Engineer: What is the target, and where does the binder sit?

Analyst: It is an extradiol dioxygenase from a Chloroflexota bacterium, possibly just one domain. The site spans parts of two helices and nearby loops and strands. All structures and binding outcomes here are computed, not measured.

Engineer: The target sequence is: MSGLISGAHVMIFSRDPEADRTFFKDVLGLDSVDSGAGWLIFALPPTEVGIHPTDEAEHHQLYLLCEDIETTARELAGKGVLLKRPFDEARWGRVTEITLPGGGRIGLYQAKHPLAHRRTESSAAQR

The starting nanobody, numbered sequentially along its chain, is: QVQLQESGGGLVQAGGSLRLSCAASGNVSSLYIYGWYRQAPGKEREFVAAISSRGITNYADSVKGRFTISRDNAKNTVYLQMNSLKPEDTAVYYCASNYGKYWGQGTQVTVSS

Modelled complex:
Amino acid sequence: MSGLISGAHVMIFSRDPEADRTFFKDVLGLDSVDSGAGWLIFALPPTEVGIHPTDEAEHHQLYLLCEDIETTARELAGKGVLLKRPFDEARWGRVTEITLPGGGRIGLYQAKHPLAHRRTESSAAQR
Amino acid sequence: QVQLQESGGGLVQAGGSLRLSCAASGNVSSLYIYGWYRQAPGKEREFVAAISSRGITNYADSVKGRFTISRDNAKNTVYLQMNSLKPEDTAVYYCASNYGKYWGQGTQVTVSS
Repeated sequence: MSGLISGAHVMIFSRDPEADRTFFKDVLGLDSVDSGAGWLIFALPPTEVGIHPTDEAEHHQLYLLCEDIETTARELAGKGVLLKRPFDEARWGRVTEITLPGGGRIGLYQAKHPLAHRRTESSAAQR
Repeated sequence: QVQLQESGGGLVQAGGSLRLSCAASGNVSSLYIYGWYRQAPGKEREFVAAISSRGITNYADSVKGRFTISRDNAKNTVYLQMNSLKPEDTAVYYCASNYGKYWGQGTQVTVSS
């Protein structure tokens, strides 16, 4: 059953897709493929999914992970990326929001828990 | 190749106003976001305001409500309207595009107390 899913594809619906792609290309420096006519699809670093309870309508959120949120936020701010201040502190991590140039928001967090994709990679390498 | 040229800087008294212009030339069709940045003597360069190709704007907290960024796509020009200027706004103001892929040479703004 380990072969049922081969990856995940995250969609951000943007009011200004070219500006948002510029963020992923030029600020984050992510590799991409062109799916046609400049519609770039970016390779994210390895990801994980958490299932959090809610009493509200069901929804999804995207958080980008970083090793050191203070360093990452400083570098992003120097490039003109808006981040929510102050950072939120939680038992699972330190968190902020990035305002994308198209006006949408995505999360940025430094985890205080073991990362699932690192364990999965380590388990695969132990064969 | 892209060139950015700022203009409109100068000396102004506190409480006054200035309007900066940034004219873009060259391969301007590849420019999807413009920003204004500033650098005061002895300080690091800091973000001021940005505008996307669809006109979505973002501002640093220190300038919200006082500065307005706008653009004229027909002229490939971006503007920064600076109102209620304070001495701490004194800096060289730089136009940049695509998060600093291209930079102008800067224009001096001096706000006297």

What touches what?

Analyst: The binder's CDR2 loop hydrogen-bonds to target Arg15 and Asp16. In CDR3, Tyr99 rests against target Phe23, Val27, Val81 and Pro101. Framework residues Tyr37 and Phe47 cover target Lys79, Gly80 and Leu82. This design is our initial template, the best so far, on which each candidate is built and against which it is judged.

Engineer: Is the binder's isoleucine 56 to leucine better, worse or a tie?

Analyst: Worse, by prediction. Ile56 in CDR2 lies against target Arg15 and Gly102, while leucine keeps only Gly102. Binder Tyr99 also loses target Val81. Leucine is equally greasy but branches farther from the backbone, so shape probably matters here.

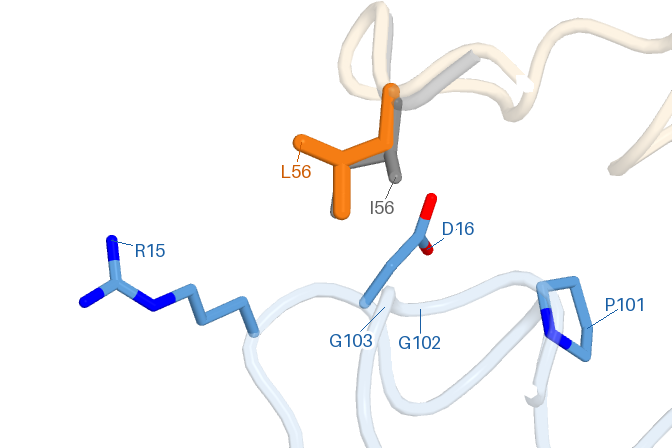
Isoleucine 56 to leucine near target Arg15 and Gly102, with the old side chain gray, the new one orange and target residues blue. Dashes in these pictures mark polar contacts in a single prediction; the description keeps to bonds found in a majority of the models.

Engineer: Should I prioritize lysine 101 to glutamine?

Analyst: No, predicted binding falls sharply. Binder Lys101 in CDR3 sits near target Lys25, so removing its positive charge might seem helpful. Yet the glutamine candidate has no reliable placement on the target, which the contacts don't explain.

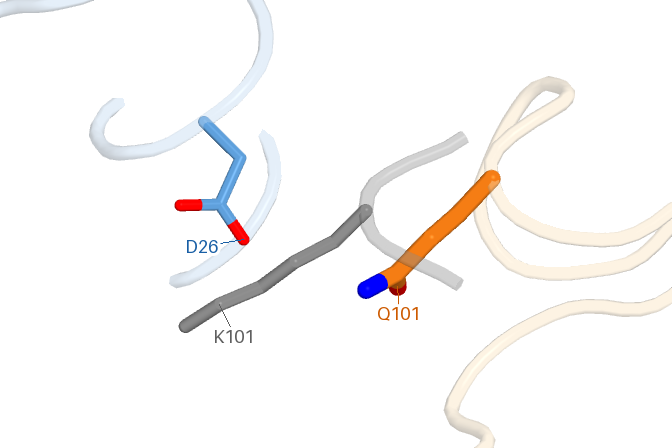
Lysine 101 to glutamine, with target Asp26.

Engineer: Does arginine 54 to tyrosine raise, lower or preserve binding?

Analyst: It lowers predicted binding. Arg54 in CDR2 hydrogen-bonds to the backbone of target Arg15, and both bonds to and lies against Asp16. With tyrosine, the binding arrangement becomes uncertain. A rigid, neutral ring may be a poor substitute for a flexible, positive chain beside an acidic residue.

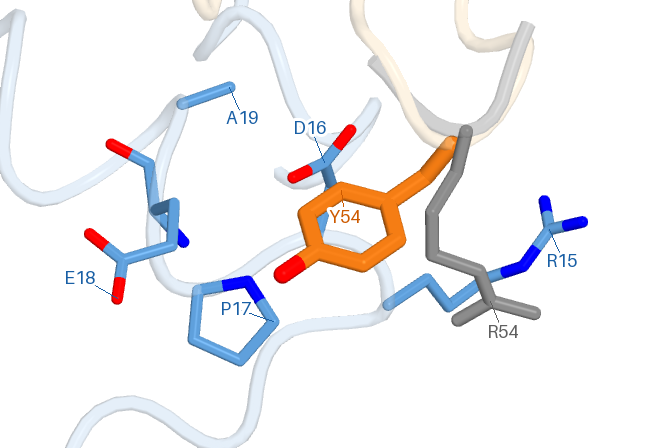
Arginine 54 to tyrosine, overlaid on the template's pose, with target Arg15 through Ala19.

Engineer: What follows from isoleucine 56 to valine?

Analyst: A predicted decline. Valine keeps target Gly102 but loses Arg15, perhaps because it is a carbon shorter. Binder Tyr37 also stops packing against target Lys79, and binder Lys101 is no longer close to target Lys25.

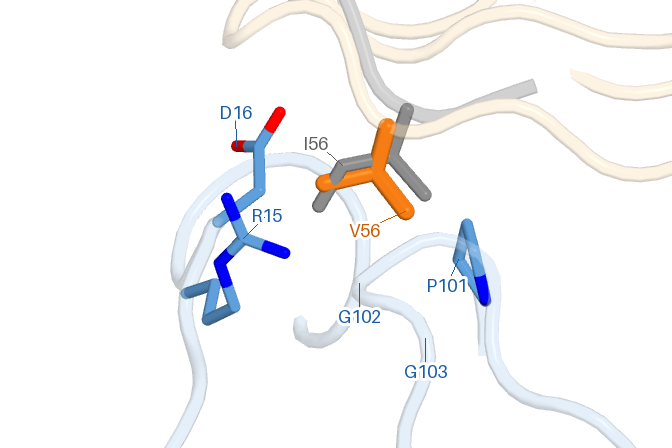
Isoleucine 56 to valine, with target Arg15, Asp16 and Gly102.

Engineer: How would you rate tyrosine 34 to phenylalanine?

Analyst: A predicted tie. Neither ring at this CDR1 position makes lasting contact with the target, so the hydroxyl seems to matter little. The template keeps tyrosine.

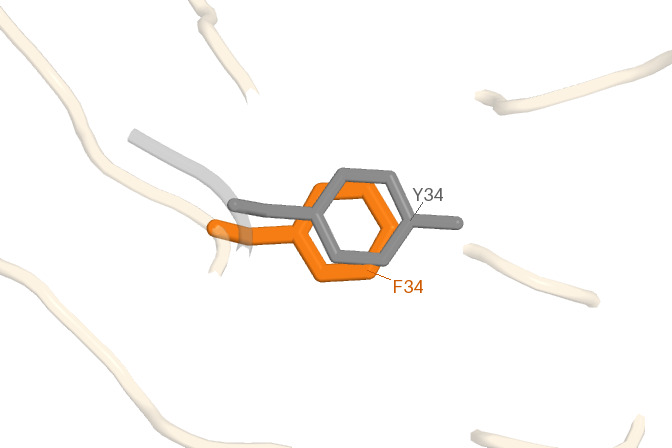
Tyrosine 34 to phenylalanine, with no target residue near enough to draw.

Engineer: Is isoleucine 56 to serine worth prioritizing?

Analyst: No, expected binding drops steeply, and the candidate has no dependable pose. Small, polar serine probably cannot supply the hydrocarbon surface that isoleucine lays against target Arg15 and Gly102.

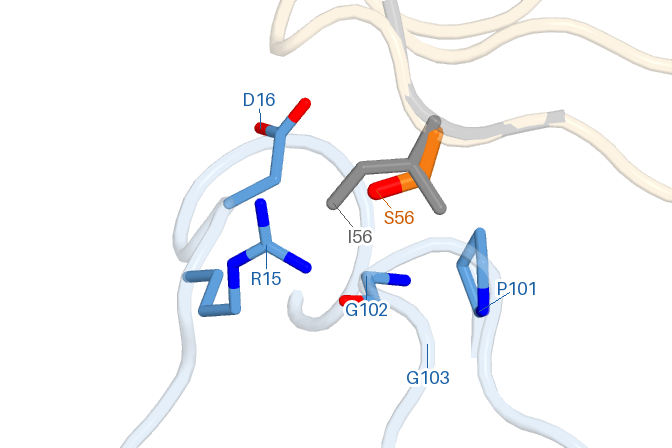
Isoleucine 56 to serine, overlaid on the template's pose, with target Arg15 and Gly102.

Engineer: Which way does tyrosine 32 to tryptophan move binding?

Analyst: Far down, in the prediction. Tyr32 in CDR1 leans on target Glu18, and with tryptophan the complex is no longer modelled convincingly. The larger double ring may not fit against that helix.

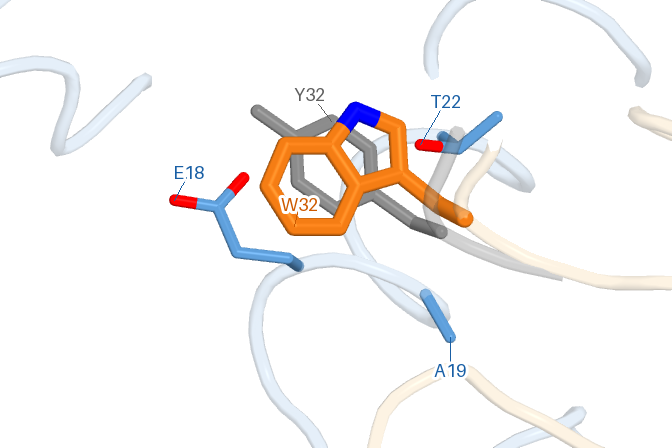
Tyrosine 32 to tryptophan, with target Glu18, Ala19 and Thr22.

Engineer: What is the verdict on tyrosine 32 to aspartate together with asparagine 58 to valine?

Analyst: A large predicted decline, with no trustworthy pose. In the template, Tyr32 touches target Glu18, and Asn58 in CDR2 touches target Leu82. Aspartate could repel Glu18, while valine gives up a polar amide, but the paired replacements prevent blaming either alone.

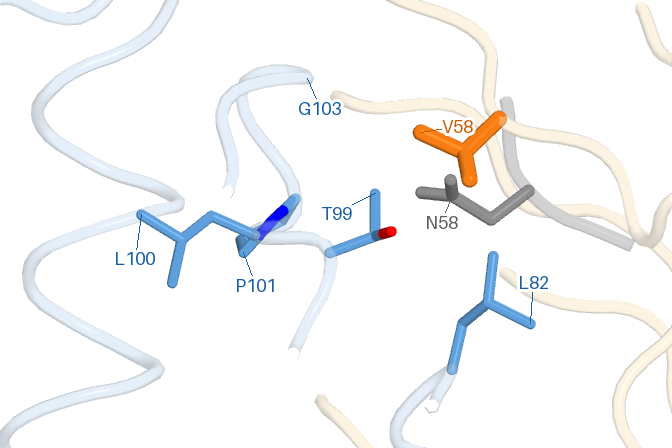
Asparagine 58 to valine, with target Leu82, Thr99 and Pro101.

Engineer: Better, worse or a tie for isoleucine 33 to valine plus tyrosine 99 to phenylalanine?

Analyst: Better, as predicted, and both enter the template. In CDR1, Ile33 touched target Pro101, whereas Val33 touches Ala19. Phe99 retains target Phe23, Val27, Val81 and Pro101 and adds Thr22. A ring without a hydroxyl plausibly suits that hydrophobic patch, though neither replacement can take sole credit.

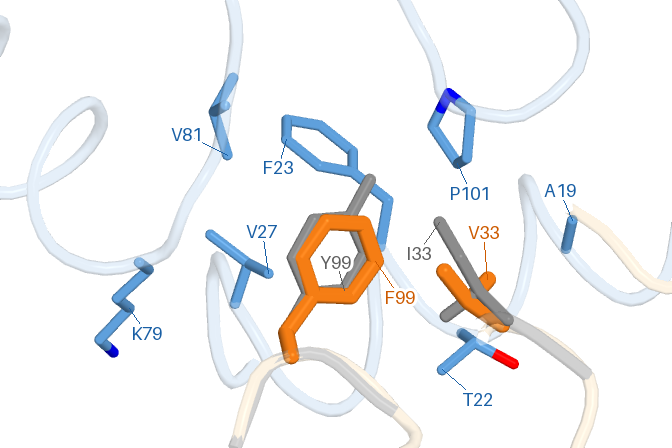
Tyrosine 99 to phenylalanine and isoleucine 33 to valine, with target Ala19, Thr22, Phe23, Val27, Val81 and Pro101.

Engineer: Would you prioritize serine 52 to asparagine?

Analyst: No, computed binding falls a long way. Ser52 in CDR2 hydrogen-bonds to target Asp16, while the asparagine candidate finds no clear position on the target. Asparagine can donate hydrogen bonds too, so its extra bulk is a plausible cause.

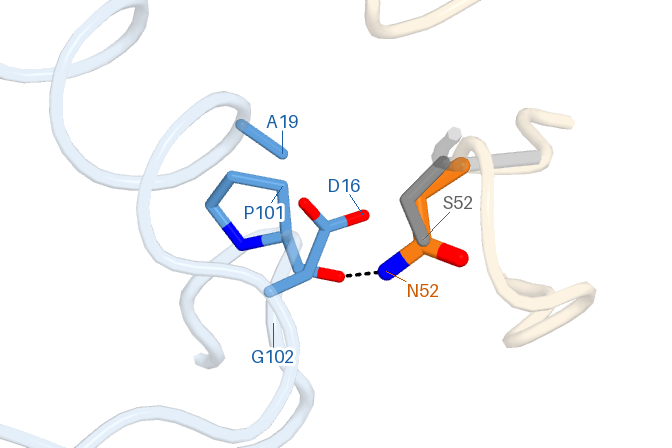
Serine 52 to asparagine, with target Asp16, Ala19 and Pro101.

Engineer: Does serine 53 to isoleucine strengthen binding, weaken it or leave it alone?

Analyst: It is predicted to weaken it. Ser53 in CDR2 hydrogen-bonds to target Asp16 through both backbone and side chain, but isoleucine only grazes that residue. Branching right beside the backbone may hinder the loop's approach.

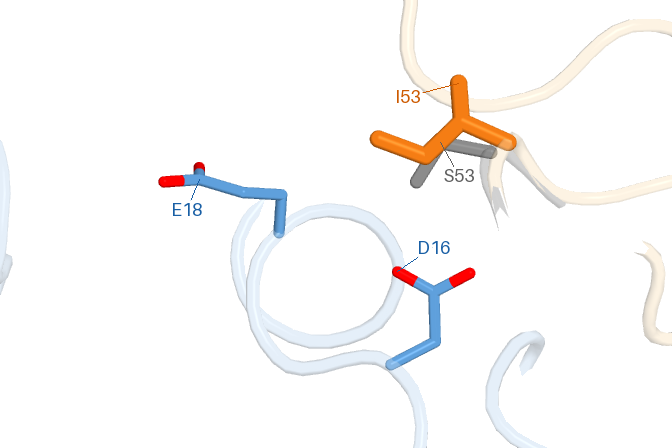
Serine 53 to isoleucine, with target Asp16 and Glu18.

Engineer: Can you sum up isoleucine 56 to threonine?

Analyst: A decline in modelled binding. Like leucine and valine, threonine holds target Gly102 and loses Arg15. Isoleucine's particular reach and shape seem necessary to span both.

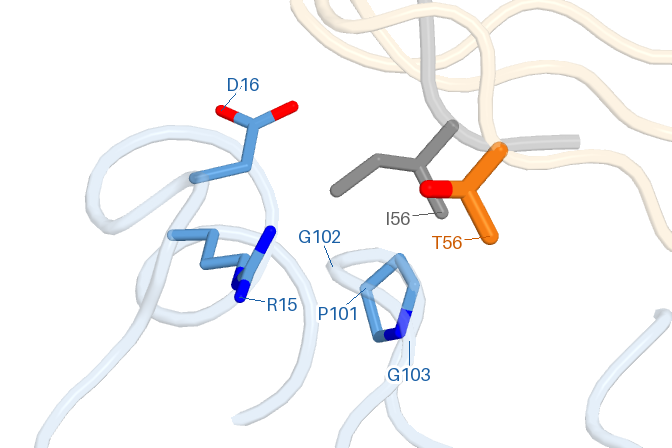
Isoleucine 56 to threonine, with target Arg15 and Gly102.

Engineer: How does serine 52 to glycine compare?

Analyst: It is predicted to be better, and joins the template. Glycine gives up serine's hydrogen bond to target Asp16 and only brushes Asp16 and Ala19. However, binder Asn58 gains a hydrogen bond to the backbone of target Pro101, and binder Phe99 reaches target Lys79. Removing the side chain may let the surfaces settle together more comfortably.

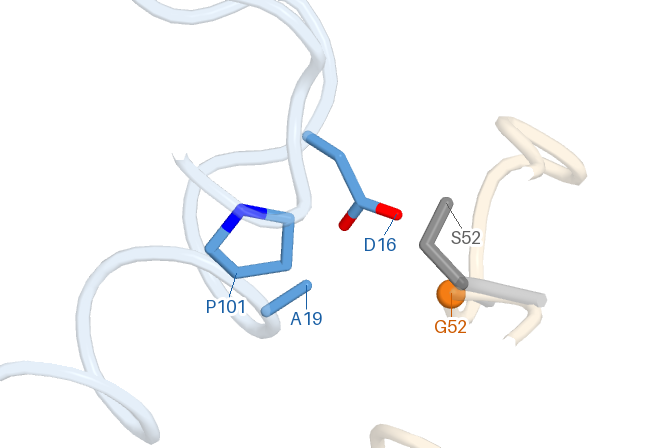
Serine 52 to glycine, with target Asp16, Ala19 and Pro101.

Engineer: Should glycine 52 to threonine be a priority?

Analyst: No, expected binding falls. Threonine makes more contact than glycine, hydrogen-bonding to target Asp16 and touching Ala19 and Pro101. But binder Ser53 loses both its bonds to Asp16, and binder Tyr37 loses its packing against target Gly80. Filling this space appears to displace the neighbors.

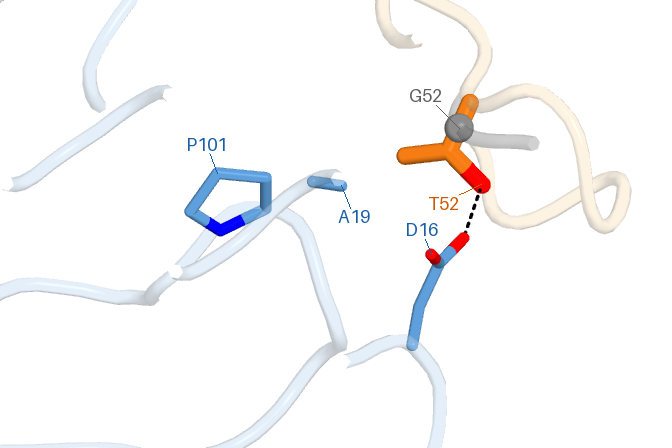
Glycine 52 to threonine, with target Asp16, Ala19 and Pro101.

Engineer: Does tyrosine 59 to asparagine raise, lower or preserve binding?

Analyst: It roughly preserves predicted binding. Either side chain at this CDR2 position only skims target Leu82. Binder Tyr37 loses contact with target Gly80, at no evident cost. Tyr59 stays in the template.

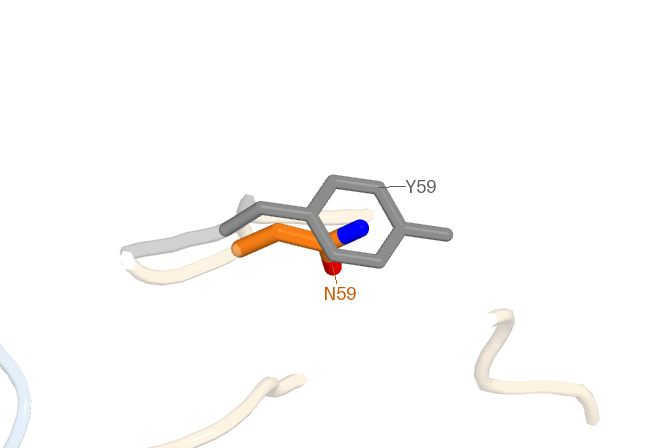
Tyrosine 59 to asparagine, with no target residue near enough to draw.

Engineer: What is your word for serine 53 to leucine?

Analyst: Improvement, by prediction, so the template takes it. Leucine loses serine's side-chain bond to target Asp16, keeps the backbone bond and packs against Glu18. Binder Arg54 gains a salt bridge to Glu18, and the backbones of binder Gly55 and Ile56 now bond to Asp16. Leucine's more distant branch may allow a fit that isoleucine does not, although isoleucine had Ser52 beside it rather than Gly52, so the comparison is imperfect.

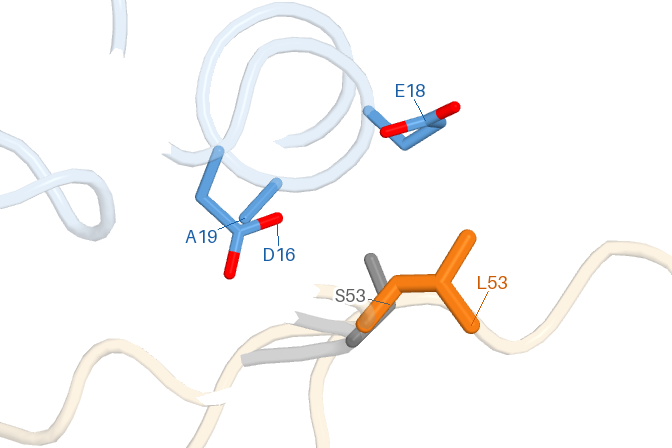
Serine 53 to leucine, with target Asp16, Glu18 and Ala19.

Engineer: And how would you rate arginine 54 to serine?

Analyst: Far worse in the prediction, with no credible pose. Arg54 now bonds to target Asp16 through its backbone, lies against Asp16 and Pro17, and pairs with Glu18. Serine, like tyrosine, lacks the long, positively charged chain that seems to suit this acidic stretch.

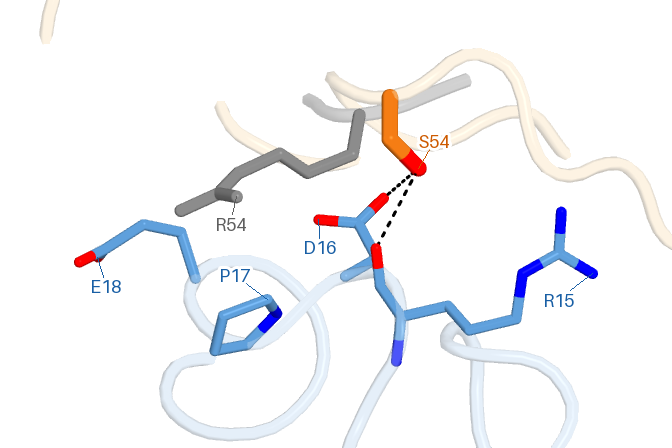
Arginine 54 to serine, with target Asp16, Pro17 and Glu18.

Engineer: Which design comes out best overall?

Analyst: The one carrying Val33, Gly52, Leu53 and Phe99. It is predicted to bind far better than the starting nanobody, with a confidently modelled interface.

Its sequence is: QVQLQESGGGLVQAGGSLRLSCAASGNVSSLYVYGWYRQAPGKEREFVAAIGLRGITNYADSVKGRFTISRDNAKNTVYLQMNSLKPEDTAVYYCASNFGKYWGQGTQVTVSS

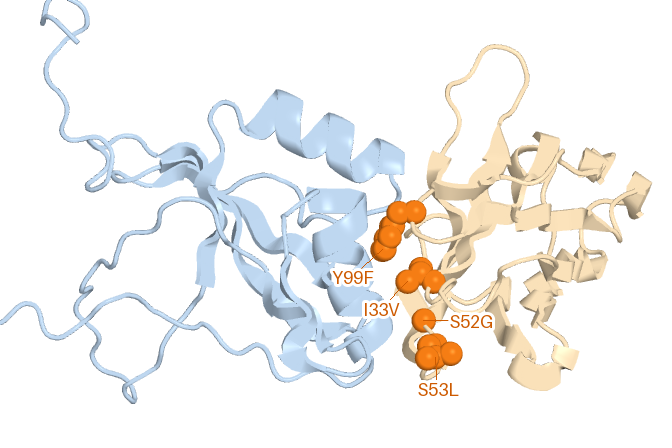
The final complex, with the target pale blue, the binder pale orange and side chains that differ from the start as orange spheres.

Engineer: So what does this target want from a binder?

Analyst: The predictions favor a CDR2 that surrounds target Asp16 with backbone hydrogen bonds from binder positions 53 to 56. That goes with glycine at 52, leucine at 53 against target Glu18, arginine at 54 pairing with Glu18, and isoleucine at 56 spanning target Arg15 and Gly102.

They also favor binder Phe99 on the hydrophobic patch of target Phe23, Val27, Val81 and Pro101, together with Val33 against target Ala19 and Thr22. Binder Tyr32 rests on target Glu18, Asn58 bonds to the backbone of target Pro101, and Tyr37 and Phe47 cover target Lys79, Gly80 and Leu82. Binder positions 34 and 59 appear tolerant.

In the binder, the predictions argue against bulk at 52, isoleucine at 53, tryptophan at 32, and replacing Arg54 or Ile56. They also favor keeping Lys101 over glutamine, despite the like charge nearby on the target.